Q: What surface does this minibinder cover on the copper-sensing repressor CsoR?

Target: MLADHKSVKRKLNIIKGQIEGLINMVDEDRYCIEISDQVLAAIGLLKSVNKEVINAHLEGCVVKALNSSNEDEIKAKIDEISTTLNKLLK

Starting binder: DSEEEIKALEKIEKEAKKALKKAKKALKKAEKAIKKNGGKDKKDKKKVKKARILILNLLIALVRIRLQIIMLQDA

A model of the two together, with the target as the first chain:
């Protein structure tokens, strides 16, 4: 993974705390809108992690494609990135 | 406002999709030329490589645009 491990782990640890807090809110029978707001906050941070991880990978793909003389490697990257795009469009 | 930003990104996405379609057509044309002459024309092999690199770069751009739209949709 080309993304900064420390940055990604820091966000994931925050999300872990958010999930633990959500479990406690359920145990406390908290109001549903309060739980929903906290769920949305966790979703936002998960999206930020995904963007960071994928963008770092894409930067590596650009460099490799520009320097590659291996046609099969370029084709494989096209297929990989095309699949990733299709998953994001769902 | 994030709705205005999403709209601008969707316009760029549409233009990148049009360019991708053109690059895929150029690739098919270059591949056909190689089949006809058995790959003996160096110019045709360069066109295939150029088209594949362009396709990859456009796909990368499209992924980046879509990731940004996804980030903004819940802002």
């Amino acid at each position: 993974m080309l993304a900064d491990h420390k940055s990604v782990k820091r966000k994931l640890n925050i999300i872990k705390g958010q999930i633990e807090g959500l479990i406690n809110m359920v145990d406390e029978d908290r109001y549903c809108i309060e739980i929903s707001d906290q769920v949305l906050a966790a979703i936002g941070l998960l999206k930020s992690v995904n963007k960071e991880v994928i963008n770092a990978h894409l930067e590596g793909c650009v460099v490799k494609a520009l320097n590659s003389s291996n046609e099969d490697e370029i084709k494989a990257k096209i297929d990989e990135i095309s699949t990733t795009l299709n998953k994001l469009l769902k | 406002d994030s709705e205005e930003e999403i709209k601008a990104l969707e316009k760029i996405e549409k233009e990148a999709k049009k360019a991708l379609k053109k690059a895929k057509k150029a690739l098919k044309k270059a591949e056909k030329a190689i089949k006809k002459n058995g790959g003996k024309d160096k110019k045709d092999k360069k066109k295939v490589k150029k088209a594949r690199i362009l396709i990859l770069n456009l796909l990368i751009a499209l992924v980046r645009i879509r990731l940004q739209i996804i980030m903004l949709q819940d802002a």

A: The binder's second helix lies along a helical, largely hydrophobic surface that includes target L58, I78, I81, L85 and L88, with target K47 and K51 at one end and E71 at the other. All structures and outcomes here come from computed predictions, not measurements.

Q: What does L62P/M71V do to the binder?

A: The pair is predicted to be harmful. Binder L62 rests on target L85, a contact proline loses, while V71 keeps target K47 and K51 but gives up S48. Proline may also distort the helix, though neither substitution is isolated. The starting design remains the baseline.

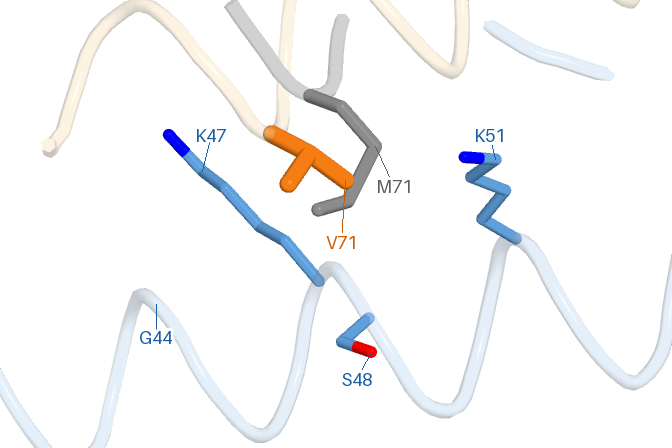
M71V beside target K47, S48 and K51, with the old side chain gray, the new one orange and target residues blue. Dashes in these pictures mark polar contacts in a single prediction; the text goes by what most predictions agree on, which may be fewer bonds.

Q: And L62F/L67D?

A: This design is predicted to be very harmful, leaving no reliable placement for the binder. Binder L67 normally sits against target K51, I54 and L88, so aspartate may be putting charge into a greasy site. Phenylalanine could also crowd target L85.

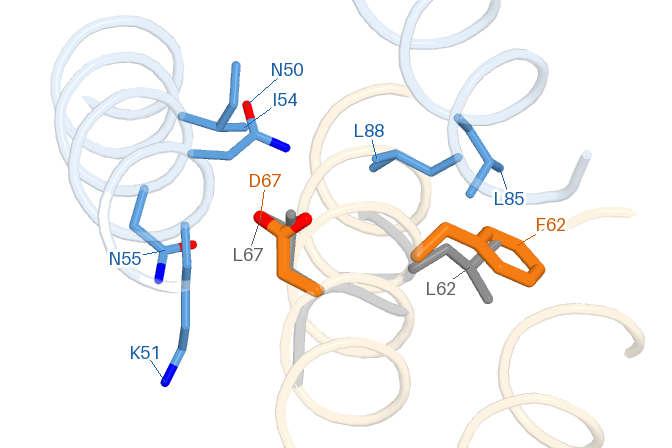
L62F/L67D laid onto the baseline pose, near target I54, L85 and L88.

Q: How about E13F/I60M/R64K?

A: These are predicted to be harmless but bring no real gain, so the baseline stays. From the binder's first helix, F13 reaches target L85 and L89. Binder K64 meets target N55 and forms a salt bridge with target E59, both of which arginine only grazes. M60 loses target C61, and gains and losses may cancel.

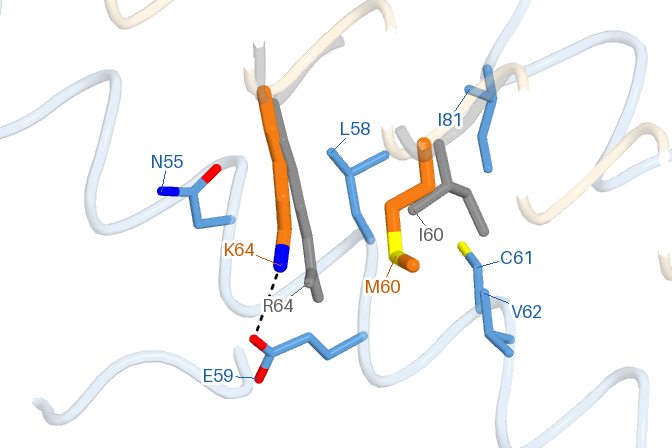
I60M/R64K with target N55, E59, C61 and V62.

Q: What happens with I60V/R64K/R66K?

A: The effect is predicted to be harmful. Binder K64 again pairs with target E59, V60 loses target C61, and K66 keeps arginine's contacts with target L88 and L89. Binder I70 also slips off target L88, but the contacts single out no cause.

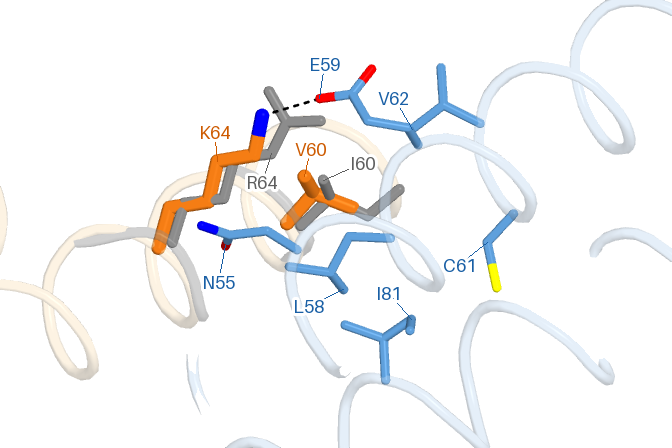
I60V/R64K with target L58, E59, C61 and V62.

Q: And L59S/R64F/I70L?

A: It is predicted to be severely harmful, and no convincing complex forms. Binder L59 lies against target I78, I81 and S82, packing that a small polar serine probably cannot supply. Changing binder R64, or I70 beside target K47 and L88, may contribute.

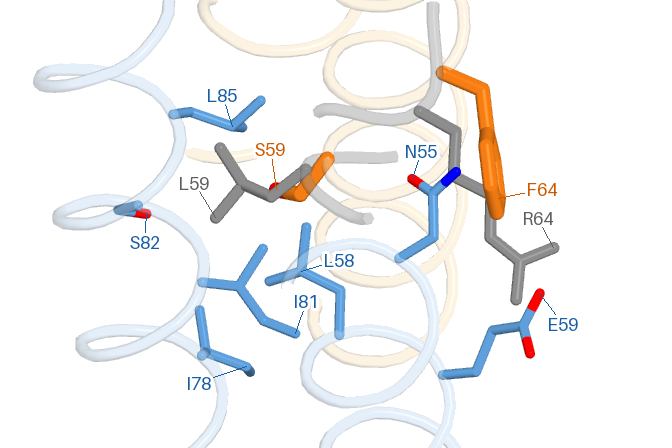
L59S/R64F near target E59, I78, I81 and S82.

Q: What of V48I/R64I/R66S?

A: Together they are predicted to be very harmful, with the binder's position uncertain. Binder V48 and R64 only brush the target, whereas R66 lies across target L88 and L89. Losing that long side chain is one plausible cause.

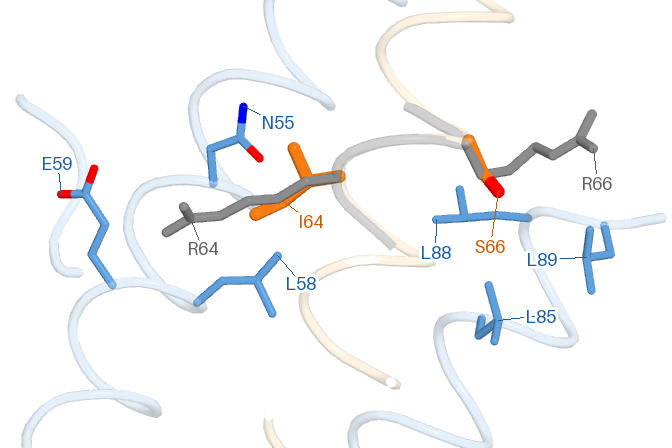
R64I/R66S laid onto the baseline pose, near target E59, L88 and L89.

Q: How does V48N/R66Y/L67R fare?

A: It is predicted to be highly harmful, yielding no dependable pose. Arginine, like aspartate earlier, brings charge to where binder L67 meets target I54 and L88, which may suit neither sign. Tyrosine simultaneously replaces binder R66 beside target L89, so blame cannot be assigned.

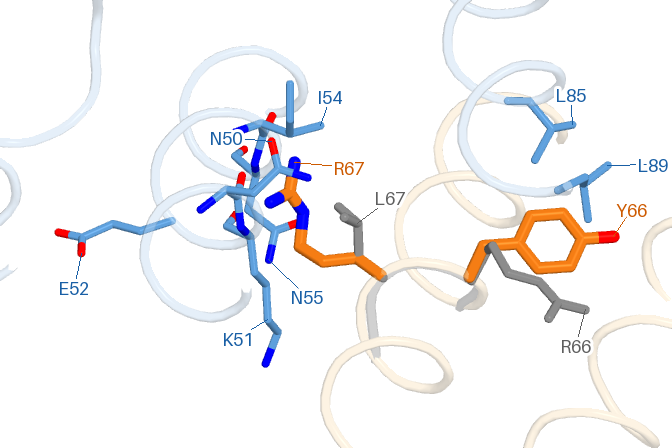
R66Y/L67R laid onto the baseline pose, near target K51, I54 and L89.

Q: What about N57Q/R66K/D74N?

A: Although chemically conservative, the set is predicted to be very harmful, and the binder finds no clear seat. Binder D74 forms a salt bridge with target K47 that neutral asparagine cannot reproduce. That loss may matter, as may shortening binder R66; N57 hardly reaches target V62.

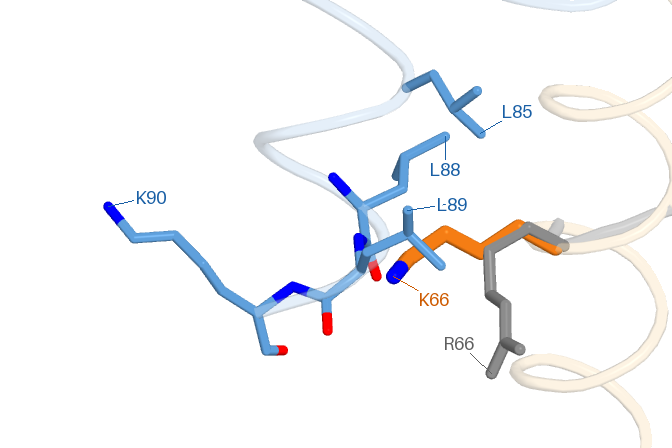
R66K laid onto the baseline pose, beside target L85, L88 and L89.

Q: And L56V/R64Y?

A: This pair is predicted to be strongly harmful, with no trustworthy arrangement of the chains. Binder L56 nestles against target K77, I78 and I81. Valine is shorter and less suited to helices, which could weaken that patch, while tyrosine may fit poorly near target N55 and E59.

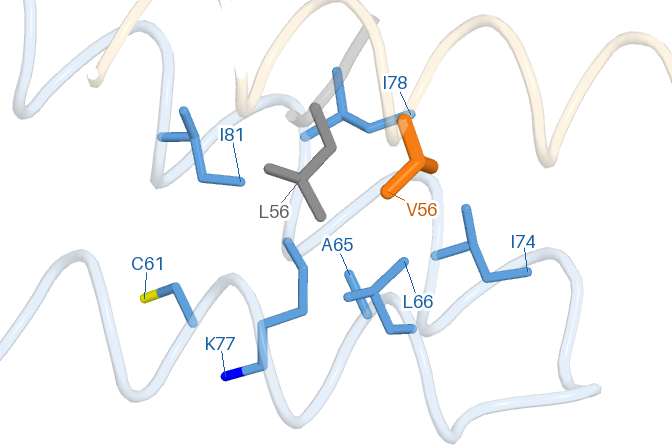
L56V among target K77, I78 and I81.

Q: What comes of L59V/R64L/M71L?

A: The result is predicted to be very harmful, leaving the docking unresolved. Valine keeps binder position 59 hydrophobic but may lack leucine's reach toward target I78 and I81. The other substitutions remove a charge near target E59 and reshape the side chain facing target K47 and K51.

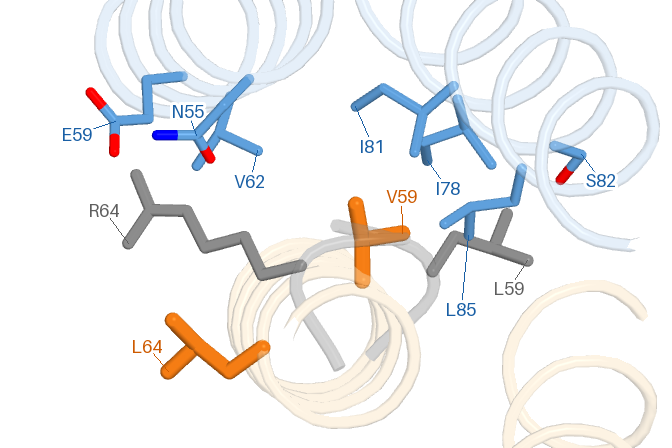
L59V/R64L near target E59, I78, I81 and S82.

Q: How about N57L/V63T?

A: This design is predicted to be helpful and becomes the baseline. Binder L57 settles against target V62, which asparagine only skims, while T63 keeps target L58 but loses L85. The added hydrophobic contact may outweigh that loss, though the two substitutions cannot be credited separately.

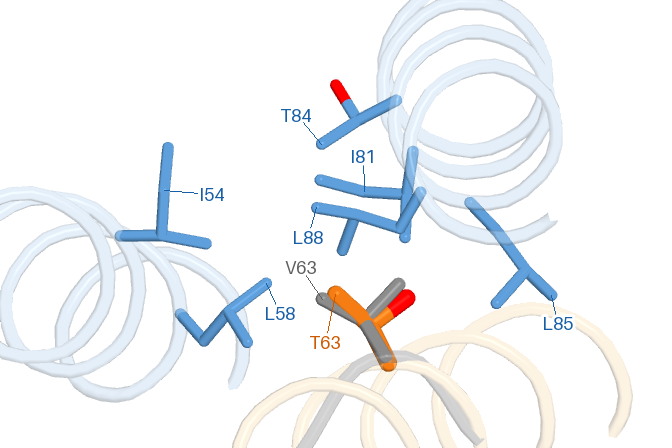
V63T beside target L58 and L85.

Q: On that baseline, what does K49V/I60V/R64D do?

A: It is predicted to be very harmful, with no credible binding mode. Aspartate at binder position 64 could repel target E59. The valines trim the side chain facing target L58, C61 and V62 and remove a positive charge near target E71.

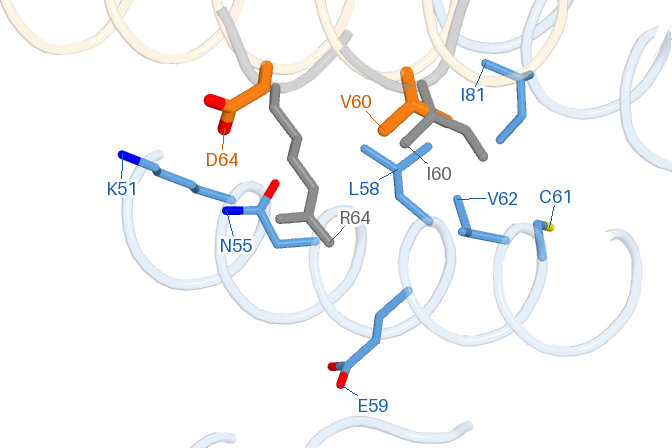
I60V/R64D with target L58, E59, C61 and V62.

Q: And K49S/R64I/M71L?

A: These are predicted to be severely harmful, and the interface is left undefined. Binder K49 and R64 make only glancing contact, but their charges may complement target E71 and E59. Leucine might also fit target K47, S48 and K51 less well than methionine. The contacts do not settle it.

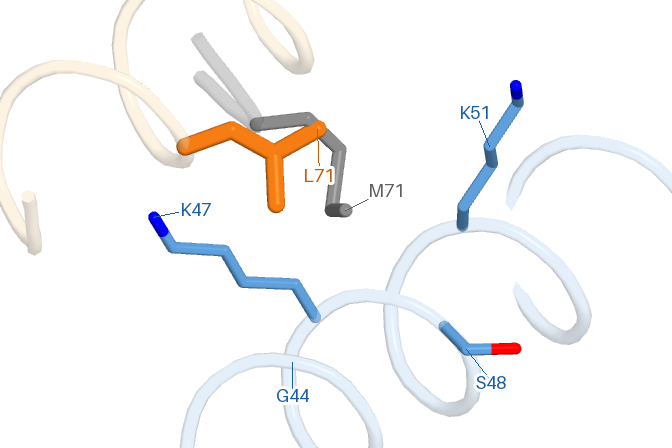
M71L beside target K47, S48 and K51.

Q: What about L59R/L67I/D74A?

A: The combination is predicted to be highly harmful, without a reliable pose. Any of its substitutions could be responsible: arginine puts charge against target I78, isoleucine changes the branching beside target I54 and L88, and alanine removes the salt bridge to target K47.

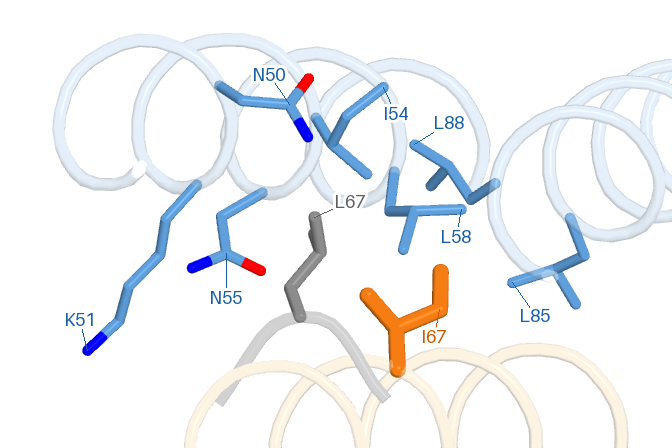
L67I among target K51, I54 and L88.

Q: How does I55R/T63Y/M71P do?

A: It is predicted to be very harmful, and the binder cannot be placed with confidence. Arginine replaces a hydrophobic contact with target I78, tyrosine may be too bulky where threonine meets target L58, and proline probably disturbs the binder helix opposite target K47 and K51.

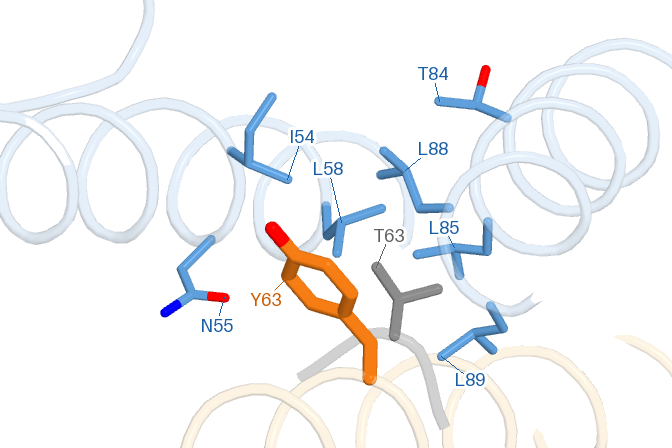
T63Y near target I54, L58, L85 and L88.

Q: And K49R/I60A/M71V?

A: This set is predicted to be helpful and is carried forward. Where lysine scarcely engages, binder R49 forms a salt bridge with target E71 and hydrogen bonds to the backbone of target L66 and S68. A60 largely withdraws from target L58, C61 and V62, yet binder I53 gains target A65, and binder L56 gains target V62 and A65. V71 keeps target K47 and K51. Arginine may anchor this end while alanine lets the helix settle closer, but neither effect is isolated.

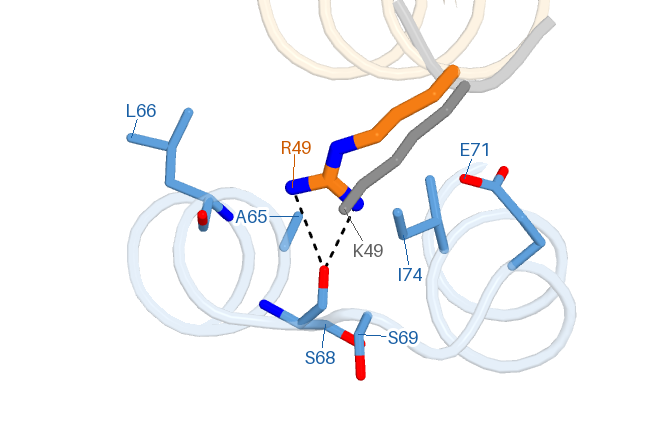
K49R beside target L66, S68 and E71.

Q: Which design is best overall?

A: The one carrying K49R/N57L/I60A/V63T/M71V. Together these are predicted to be very helpful relative to the start, and the interface is modelled with confidence.

Its sequence: DSEEEIKALEKIEKEAKKALKKAKKALKKAEKAIKKNGGKDKKDKKKVRKARILILLLLAALTRIRLQIIVLQDA

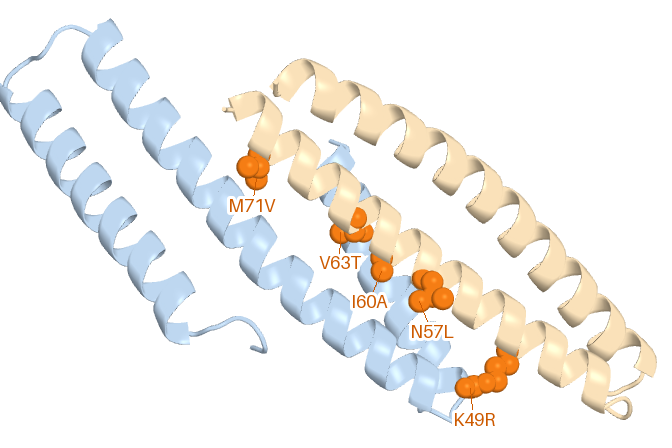
The whole final complex, with the target pale blue, the binder pale orange and the substituted side chains as orange spheres.

Q: What does this target want from a binder?

A: The predictions favor a helix with a hydrophobic middle and charged ends. Binder I53, I55, L56, L57 and L59 cover the region around target V62, A65, I78 and I81, while binder L62, L67, I70 and the long R66 side chain cover target I54, L85, L88 and L89. At one end, binder R49 and R52 pair with target E71. At the other, binder D74 pairs with target K47, and binder Q68 hydrogen bonds to target K51. Compact side chains are accommodated at binder positions 60, 63 and 71.

They disfavor proline in this helix, charge at binder positions 55, 59 or 67, shortening L56 or L59, replacing R66 or D74, and losing the positive charge at position 64. Each of these cautions is an inference from substitutions made in combination.